The target was the chromosome partitioning protein ParB from Eubacteriales.

Target sequence: MDKRGFTWLDASQIQPSQFYINREKLKALEEGFDPKLFEPIPVKHMGQRLVMTDGHTRACYLILEGYRSIPVIEETADLNWEAYRINVKDCQRRGVLSALDLPACIVSPKVFKERWDSYCDEVQSLVDASPSASVAASSYTPG

Starting binder sequence: MSEYEEMARREYEKHRPKFLALLKAYLAGERKLTAREAKNLRNFAEAVVSQQDEEMAELIEEFLK

This is the structural model for those sequences.
Amino acid sequence: MDKRGFTWLDASQIQPSQFYINREKLKALEEGFDPKLFEPIPVKHMGQRLVMTDGHTRACYLILEGYRSIPVIEETADLNWEAYRINVKDCQRRGVLSALDLPACIVSPKVFKERWDSYCDEVQSLVDASPSASVAASSYTPG
Amino acid sequence: MSEYEEMARREYEKHRPKFLALLKAYLAGERKLTAREAKNLRNFAEAVVSQQDEEMAELIEEFLK
């Protein structure tokens, strides 16, 4: 019997919070038998949307392998939700509207490091400048 | 059968040929393993037990010695 009772949701119903996928990390996941491949994708209800808080590279792998459903689990950590809200809005502006869009987000490791780190710093600066900013756990990326 | 079990079986079968080839080459003394390869083989070994693959289990047993 499956001791991991994960919920599997249609990938079209799950909103990313990242719009870059590191090609090198994706390759490492594809080439290794990494236990993270079997971990569920943490998600958070944010308004009317179910938002991925982590696991974008693994979700991308699953979509590329032909899965149309992905395993999810409720995010229970108190994260920087204002930053995630900004991340989600930026995903939507770029046309990244569901996990099905993640394969189009694959970039070189150089582009990922230069652009994603800078973007995260900019978002953190915007959140820090807000008078009502939540002091949650720092944002994290899957890779 | 759960969706998790189906995924695990599919991923196991996908990776089995490369780990078999790697393991045979290592045990024959034809190449050494990197630290990453050894770690990946240890992760795969857990799946060999779960998938009840007795042929692979014999090779894995030799590797773990």

All structures here were modelled, and every effect on binding is a prediction drawn from them rather than a measurement.

## Trial 1: positions 11 and 43

Introducing E11Y and N43R into the starting design gave a large decline in predicted binding. In the binder's first helix, Glu11 had rested against target Leu37, Phe38 and Tyr61 and hydrogen-bonded to Tyr61, although it lay near the like-charged target Glu65. In the second helix, Asn43 had bonded to the backbone of target Phe33 and touched Pro35. The variant could not be placed reliably, but either bulkier side chain may have crowded the interface. The starting design remained the current lead.

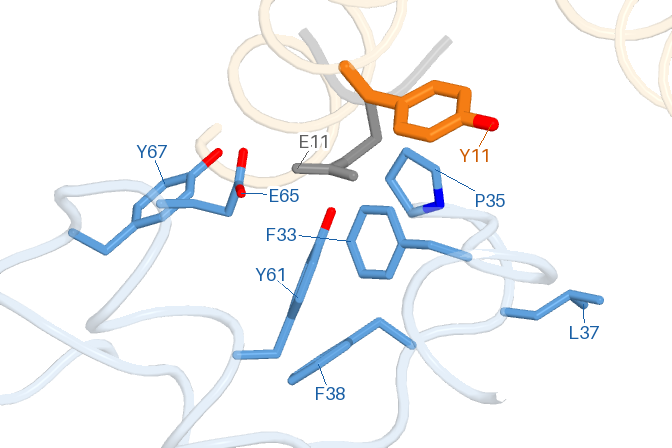
E11Y, with the old side chain in gray, the new one in orange, and target residues including Leu37, Phe38 and Tyr61 in blue. The close-ups each come from a single predicted structure, whose polar contacts are dashed; the discussion ignores those that don't recur across predictions.

## Trial 2: positions 3, 11, 12 and 47

Together, E3H, E11Q, Y12F and A47R probably left the binder holding the target far less tightly, and they were discarded. Binder Glu3 had lain against target Trp8, while Ala47 met target Phe33 and Tyr12 only grazed it. A long, charged arginine might fit poorly where alanine faced an aromatic ring, but with no dependable model of the complex, none of the four could be singled out.

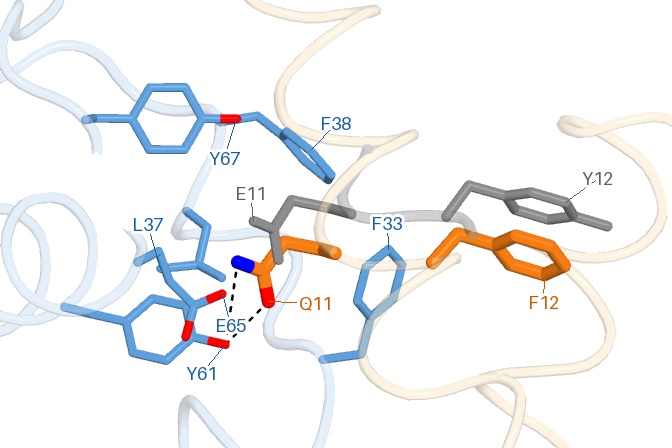
E11Q and Y12F near target Phe33, Phe38 and Tyr61.

## Trial 3: positions 3, 7, 11 and 21

The binder bearing E3R, M7F, E11Q and A21E was predicted to adhere better than the current lead, and replaced it. Binder Arg3 kept the contact with target Trp8 and added a hydrogen bond to Ser69. Phe7 retained methionine's contacts with target Phe38 and Tyr67, exchanging Trp8 for Leu37 and Leu62. Gln11 lost touch with target Leu37 but preserved the bond to Tyr61, without placing a negative charge near Glu65. Binder position 21 made no steady contact before or after.

Elsewhere, binder Lys14 gained a salt bridge to target Glu30, while His15 and Asn43 each lost a bond to the target backbone. Relief of charge repulsion plausibly helped, although E11Q had also been present in trial 2 and was no guarantee of improvement.

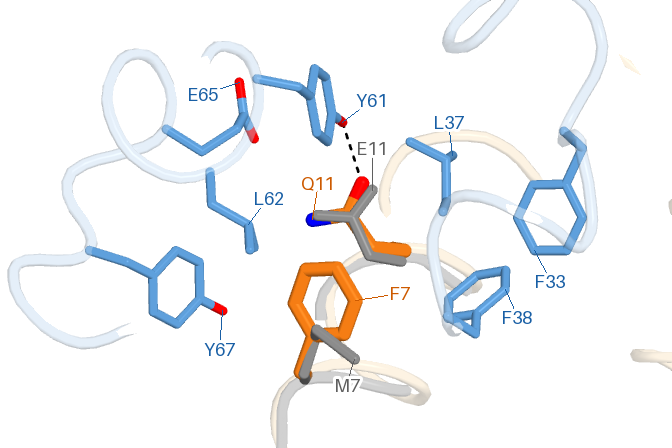
E11Q and M7F among target Leu37, Phe38, Tyr61, Leu62, Glu65 and Tyr67.

## Trial 4: positions 3 and 7

Of the current lead and its R3A, F7V variant, the lead was by far the better predicted binder and was retained. Both substitutions shortened side chains that had reached the target: Arg3 to Trp8 and Ser69, and Phe7 to the hydrophobic patch of Leu37, Phe38, Leu62 and Tyr67. No trustworthy arrangement emerged, but alanine and valine were presumably too small to cover these surfaces.

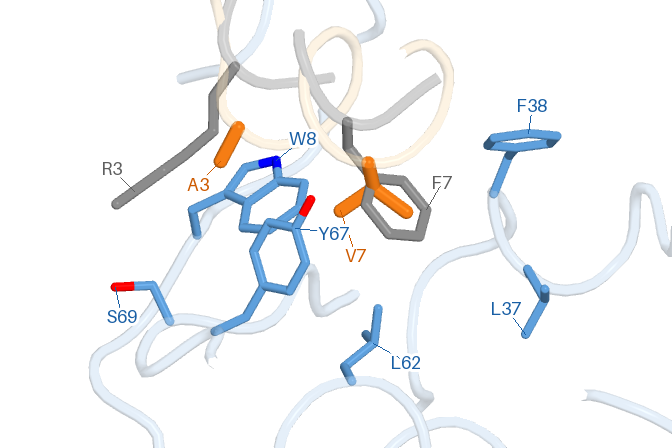
F7V and R3A beside target Trp8, Phe38, Leu62, Tyr67 and Ser69.

## Trial 5: positions 4 and 15

Engineered into the current lead, Y4M and H15F tightened predicted binding, and both were carried forward. Binder Met4 kept tyrosine's contacts with target Phe6 and Phe38 and also reached Pro71. Phe15 gave up histidine's hydrogen bonds to target Glu30 but lay along the whole stretch from Glu30 to Phe33. Binder Phe7 additionally met target Trp8, whereas Lys14 lost its salt bridge to Glu30. Broader nonpolar contact appeared to outweigh the lost polar interactions, though the two substitutions could not be credited separately.

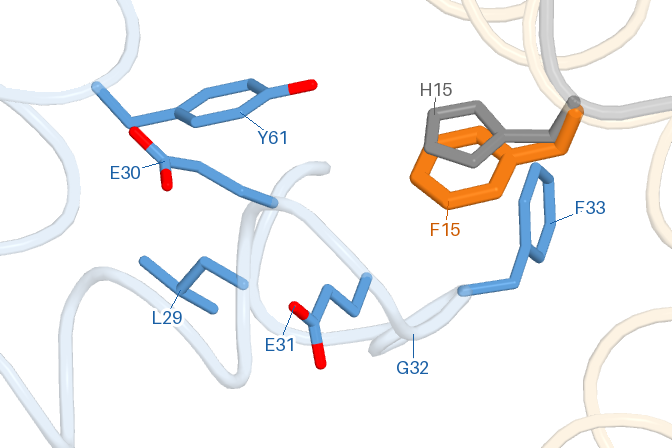
H15F alongside target Glu30, Glu31, Gly32 and Phe33.

## Trial 6: positions 19 and 50

Once the binder acquired F19Y and S50D, the complex was predicted to be more stable, and this variant became the current lead. Binder Tyr19 still leaned on target Phe33 and now also hydrogen-bonded to its backbone, as the added hydroxyl allows. Gln11 gained contact with target Phe33, while Phe15 lost contact with Glu30. Binder position 50 had no steady partner as serine or aspartate, so the new bond was the more evident explanation, though it was not tested alone.

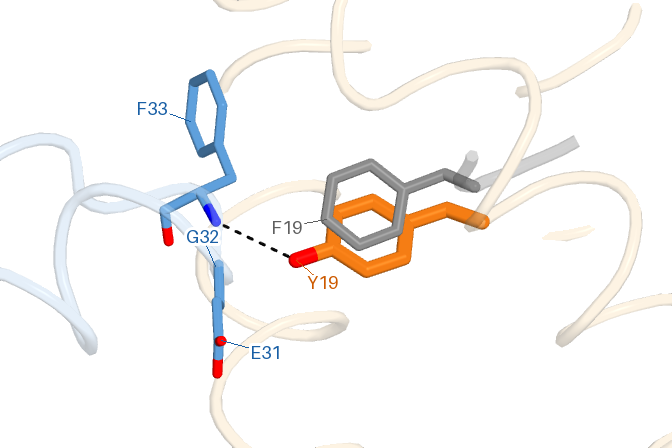
F19Y next to target Glu31, Gly32 and Phe33.

## Trial 7: positions 3, 5, 10 and 12

Introducing R3M, E5D, R10K and Y12L brought a steep fall in predicted binding, and the current lead stood. Binder Met3 stayed against target Trp8 but could not make arginine's bond to Ser69. Lys10 lost the hydrogen bond that Arg10 had made to target Tyr67 and scarcely reached that residue. Asp5 and Leu12 made fuller contact with target Lys3 and Phe33, respectively, while binder Gln11 lost Phe33. The missing bonds may have contributed, but these modest changes did not clearly explain so large a drop.

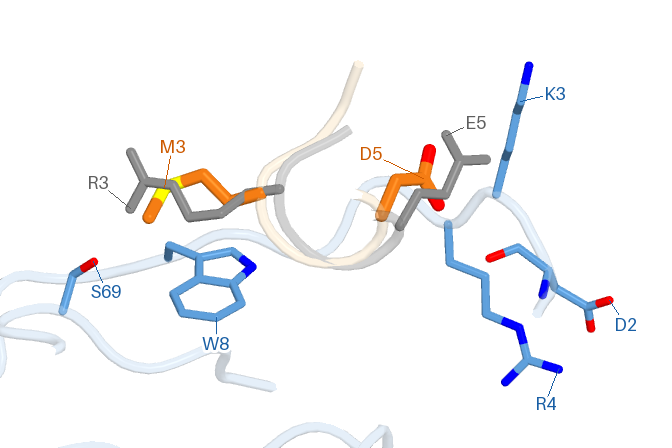
R3M and E5D near target Lys3, Trp8 and Ser69.

## Trial 8: positions 3, 14, 19 and 43

The combination of R3H, K14L, Y19D and N43S probably left the binder attached much more weakly, and was not kept. No reliable complex was obtained. Leucine could not replace the hydrogen bond from binder Lys14 to target Tyr61, and aspartate put a charge where the Tyr19 ring had met target Phe33. The contacts of binder Arg3 with target Ser69 and of Asn43 with Pro35 were also at risk, leaving several possible causes.

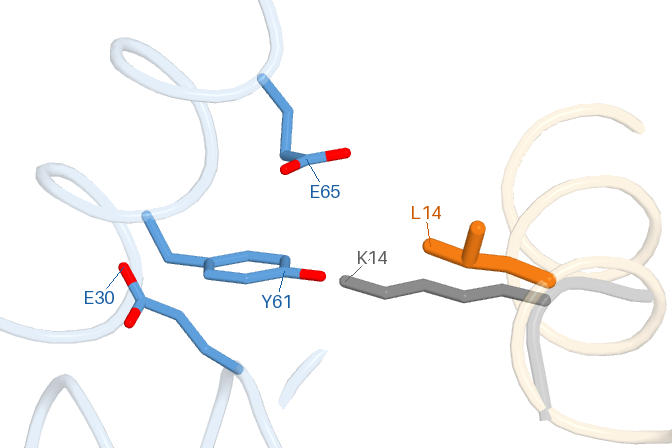
K14L, laid onto the earlier design's pose, with target Glu30, Tyr61 and Glu65.

## Trial 9: positions 2, 3, 11 and 12

The binder bearing S2N, R3F, Q11S and Y12F was expected to adhere far worse than the current lead, which was retained. Its position on the target was unresolved. Binder Ser2 and Tyr12 had contributed little direct contact, whereas Gln11 had touched target Phe33, Phe38 and Tyr61. Serine was probably too short to span that site and bond to Tyr61, and phenylalanine at binder position 3 had no polar group for target Ser69.

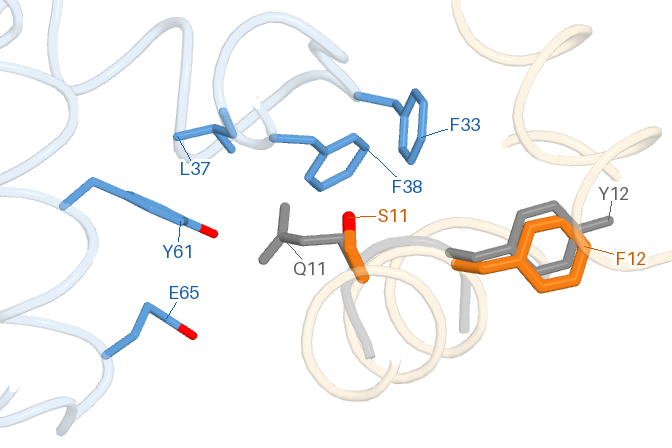
Q11S and Y12F, laid onto the earlier design's pose, near target Phe33, Phe38 and Tyr61.

## Trial 10: positions 4, 11, 15 and 36

Between the current lead and the variant with M4K, Q11F, F15W and R36K, the predictions strongly favored the lead, which stayed in place. The variant had no convincing binding mode. Lysine brought a charge to where binder Met4 had nestled among target Phe6, Trp8, Phe38 and Pro71. Phe11 could not hydrogen-bond to target Tyr61, and Trp15 may have been too large beside target Gly32 and Phe33. Binder Arg36 had only brushed target Ala28.

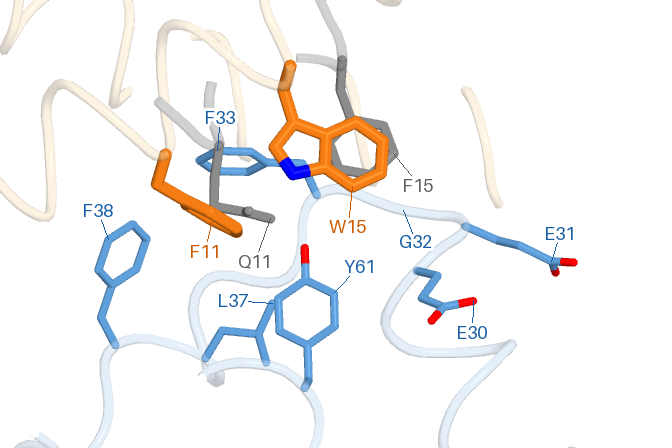
Q11F and F15W with target Gly32, Phe33, Phe38 and Tyr61.

## Trial 11: positions 7 and 11

Engineered into the current lead, F7M and Q11E greatly loosened predicted binding and were dropped. Both restored starting residues, yet the complex could not be modelled with confidence. Methionine offered a slimmer side chain to the target patch around Phe38 and Tyr67, while glutamate presumably revived the repulsion from target Glu65. The starting design had accommodated both, so their effect seemed to depend on the surrounding sequence.

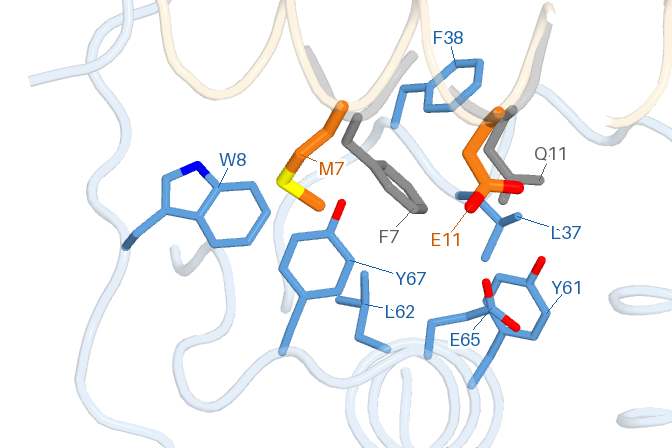
F7M and Q11E, laid onto the earlier design's pose, with target Phe38, Tyr61, Glu65 and Tyr67.

## Trial 12: positions 10 and 14

With R10N and K14E in the binder, the complex was predicted to be much less stable, and the current lead was unchanged. Binder Arg10 and Lys14 had hydrogen-bonded to target Tyr67 and Tyr61, respectively. The new contacts could not be established, but the substitutions removed two positive charges and added a negative one near target Glu30 and Glu65, which would be expected to oppose association.

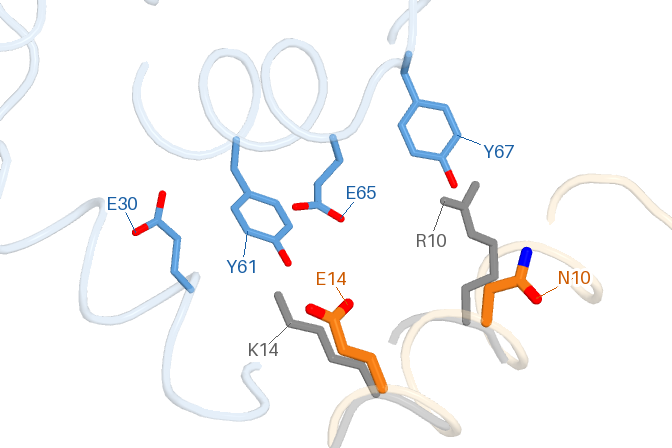
K14E and R10N, laid onto the earlier design's pose, with target Glu30, Tyr61, Glu65 and Tyr67.

## Trial 13: positions 5, 7, 10 and 15

Introducing E5D, F7W, R10E and F15Q produced a sharp decline in predicted binding, so none was adopted. No credible docking arrangement was found. Tryptophan may have overfilled the site of binder Phe7, Glu10 reversed a charge near target Glu65, and Gln15 removed the ring that had covered target Glu31 to Phe33. Binder Glu5 had made only glancing contact with target Lys3.

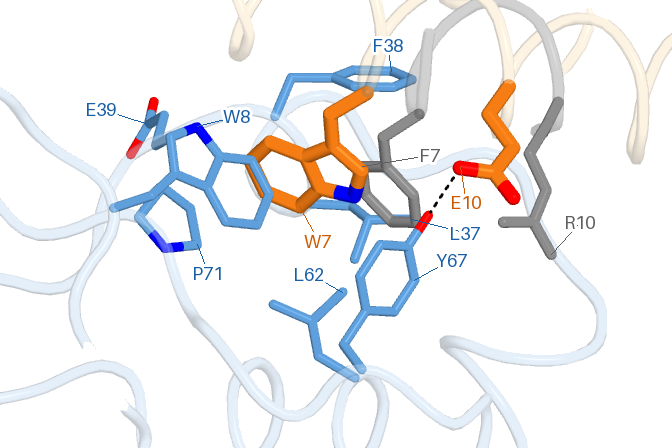
F7W and R10E among target Trp8, Phe38, Leu62 and Tyr67.

## Trial 14: positions 3, 7, 12 and 14

Collectively, R3H, F7V, Y12L and K14E probably left the binder gripping far less tightly, and they were set aside. Each had already appeared in a variant with much weaker predicted binding, and here the binder's placement was uncertain. Too little side chain at position 7 for target Leu62 and Tyr67, and a negative charge at position 14 near target Glu65, were plausible causes, though neither was isolated.

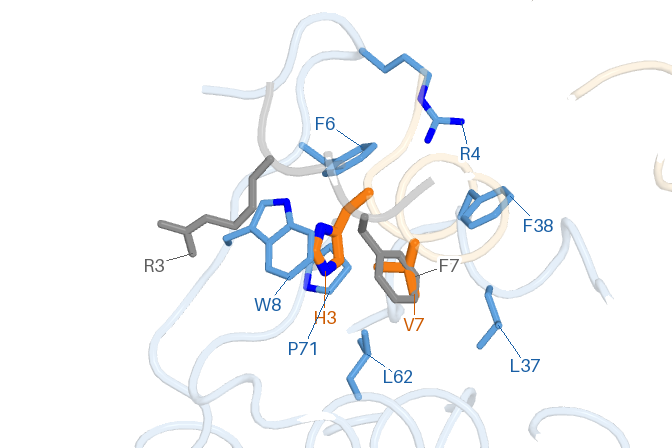
F7V and R3H, laid onto the earlier design's pose, near target Trp8, Leu37, Phe38 and Leu62.

## Trial 15: positions 3, 4, 15 and 19

The binder bearing R3E, M4Y, F15H and Y19F was predicted to adhere much worse than the current lead, and was rejected. All four restored starting residues. Binder Glu3 lost the bond to target Ser69, Tyr4 kept only Phe38 of methionine's partners, and Phe19 lost the bond to the Phe33 backbone. His15 traded target Glu31 and Gly32 for Glu30, bonding to its backbone. Binder Lys14 regained its salt bridge to target Glu30 and Asn43 bonded to Gly32, evidently without compensating. This agreed with trials 5 and 6.

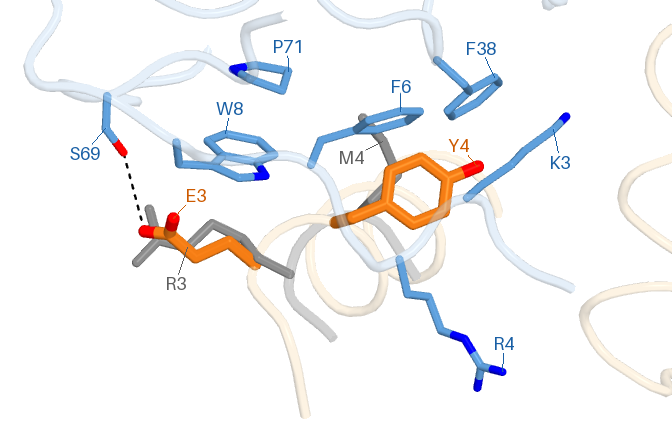
M4Y and R3E with target Phe6, Trp8, Phe38, Ser69 and Pro71.

## Trial 16: positions 3, 7, 8 and 36

Of the current lead and the variant carrying R3E, F7M, A8K and R36K, the variant was the better predicted binder and took over. Binder Glu3 kept target Trp8 but lost Ser69. Met7 exchanged target Leu37 for Trp8 while retaining Phe38, Leu62 and Tyr67. Lys8, like alanine, met target Phe38, perhaps through the nonpolar part of its side chain, and Lys36 remained marginal. Binder Gln11 gained target Leu37 and Phe15 regained Glu30, while Arg10 lost its bond to Tyr67.

The contacts offered no single explanation for the gain. They did suggest that the bonds to target Ser69 and Tyr67 were dispensable. Since F7M was tolerated here, Q11E also became the likelier cause of the decline in trial 11.

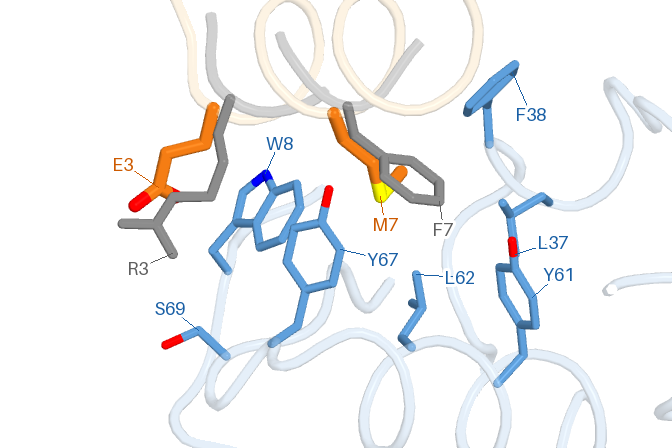
F7M and R3E beside target Trp8, Phe38, Leu62, Tyr67 and Ser69.

## Trial 17: positions 3, 7, 14 and 15

Engineered into the current lead, E3D, M7F, K14L and F15Y markedly loosened predicted binding and were not retained. The models settled on no clear pose. Leucine could supply neither the hydrogen bond from binder Lys14 to target Tyr61 nor its salt bridge to Glu65. Asp3 shortened the reach toward target Trp8, and Tyr15 added a hydroxyl beside the Glu30 to Phe33 stretch. Phe7 had served in earlier leads and was a less likely cause.

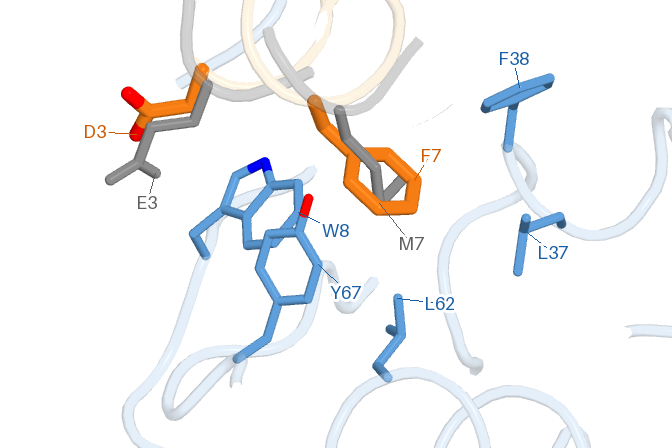
M7F and E3D near target Trp8, Phe38, Leu62 and Tyr67.

## Trial 18: positions 7, 11, 15 and 18

When the binder acquired M7Y, Q11E, F15Y and K18F, the modelled complex was far less stable, and the current lead was kept. Binder Tyr7 bonded to the backbone of target Leu37 but lost Phe38. Glu11 bonded to target Tyr61 and Tyr67 but lost Phe33 and Phe38. Tyr15 bonded to target Tyr61 and the Leu29 backbone, leaving Glu30 and Glu31. Phe18 lost lysine's bond to the target Glu31 backbone and found no steady partner, and binder Tyr19 no longer rested on Phe33. The new hydrogen bonds apparently could not offset this rearrangement around the two target phenylalanines.

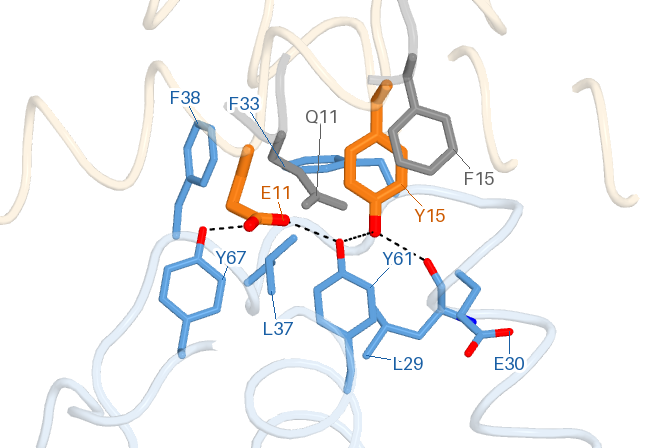
F15Y and Q11E among target Leu29, Phe33, Phe38, Tyr61 and Tyr67.

## The resulting design

The best design overall came from trial 16. It had a confidently modelled interface and was predicted to bind far better than the starting design. Its net substitutions were Y4M, A8K, E11Q, H15F, F19Y, A21E, R36K and S50D, with positions 3 and 7 back at their original residues.

Final binder sequence: MSEMEEMKRRQYEKFRPKYLELLKAYLAGERKLTAKEAKNLRNFAEAVVDQQDEEMAELIEEFLK

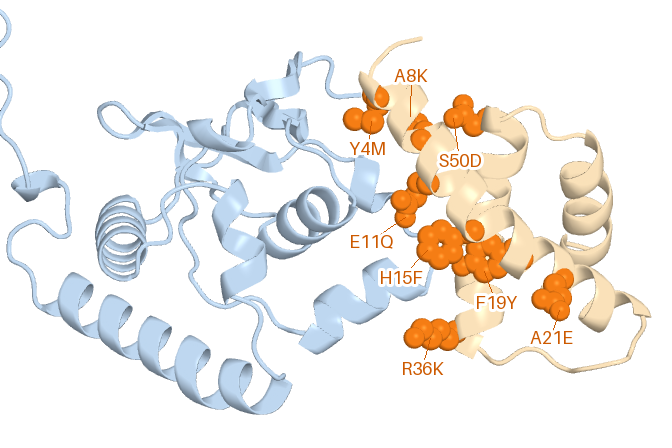
The final complex, with the target in pale blue, the binder in pale orange, and side chains that differ from the start as orange spheres.

## What the predictions favored

The predictions favored a first helix that covered two nonpolar regions of the target. Around target Trp8, Phe38, Leu62 and Tyr67, they preferred methionine at binder position 4 and methionine or phenylalanine at position 7, with Lys8 alongside and glutamate or arginine at position 3. Around target Phe33, they preferred binder Phe15 and Tyr19, the latter also bonding to the backbone, supported by Phe44 and Ala47 from the second helix. Between these regions, neutral Gln11 and positive Lys14 bonded to target Tyr61, while Lys14 and Arg10 engaged Glu65. Binder Lys18 bonded to the backbone of target Glu31, and Asn43 touched Pro35.

Predicted binding fell in variants with negative charge at binder positions 10, 11 or 14, with valine, tryptophan or tyrosine at 7, with serine or an aromatic ring at 11, or with any replacement of Phe15 or Lys14. Every trial combined substitutions, so these preferences remained inferences. Overall, the models favored close nonpolar contact with target Phe33 and Phe38 over additional hydrogen bonds gained at its expense.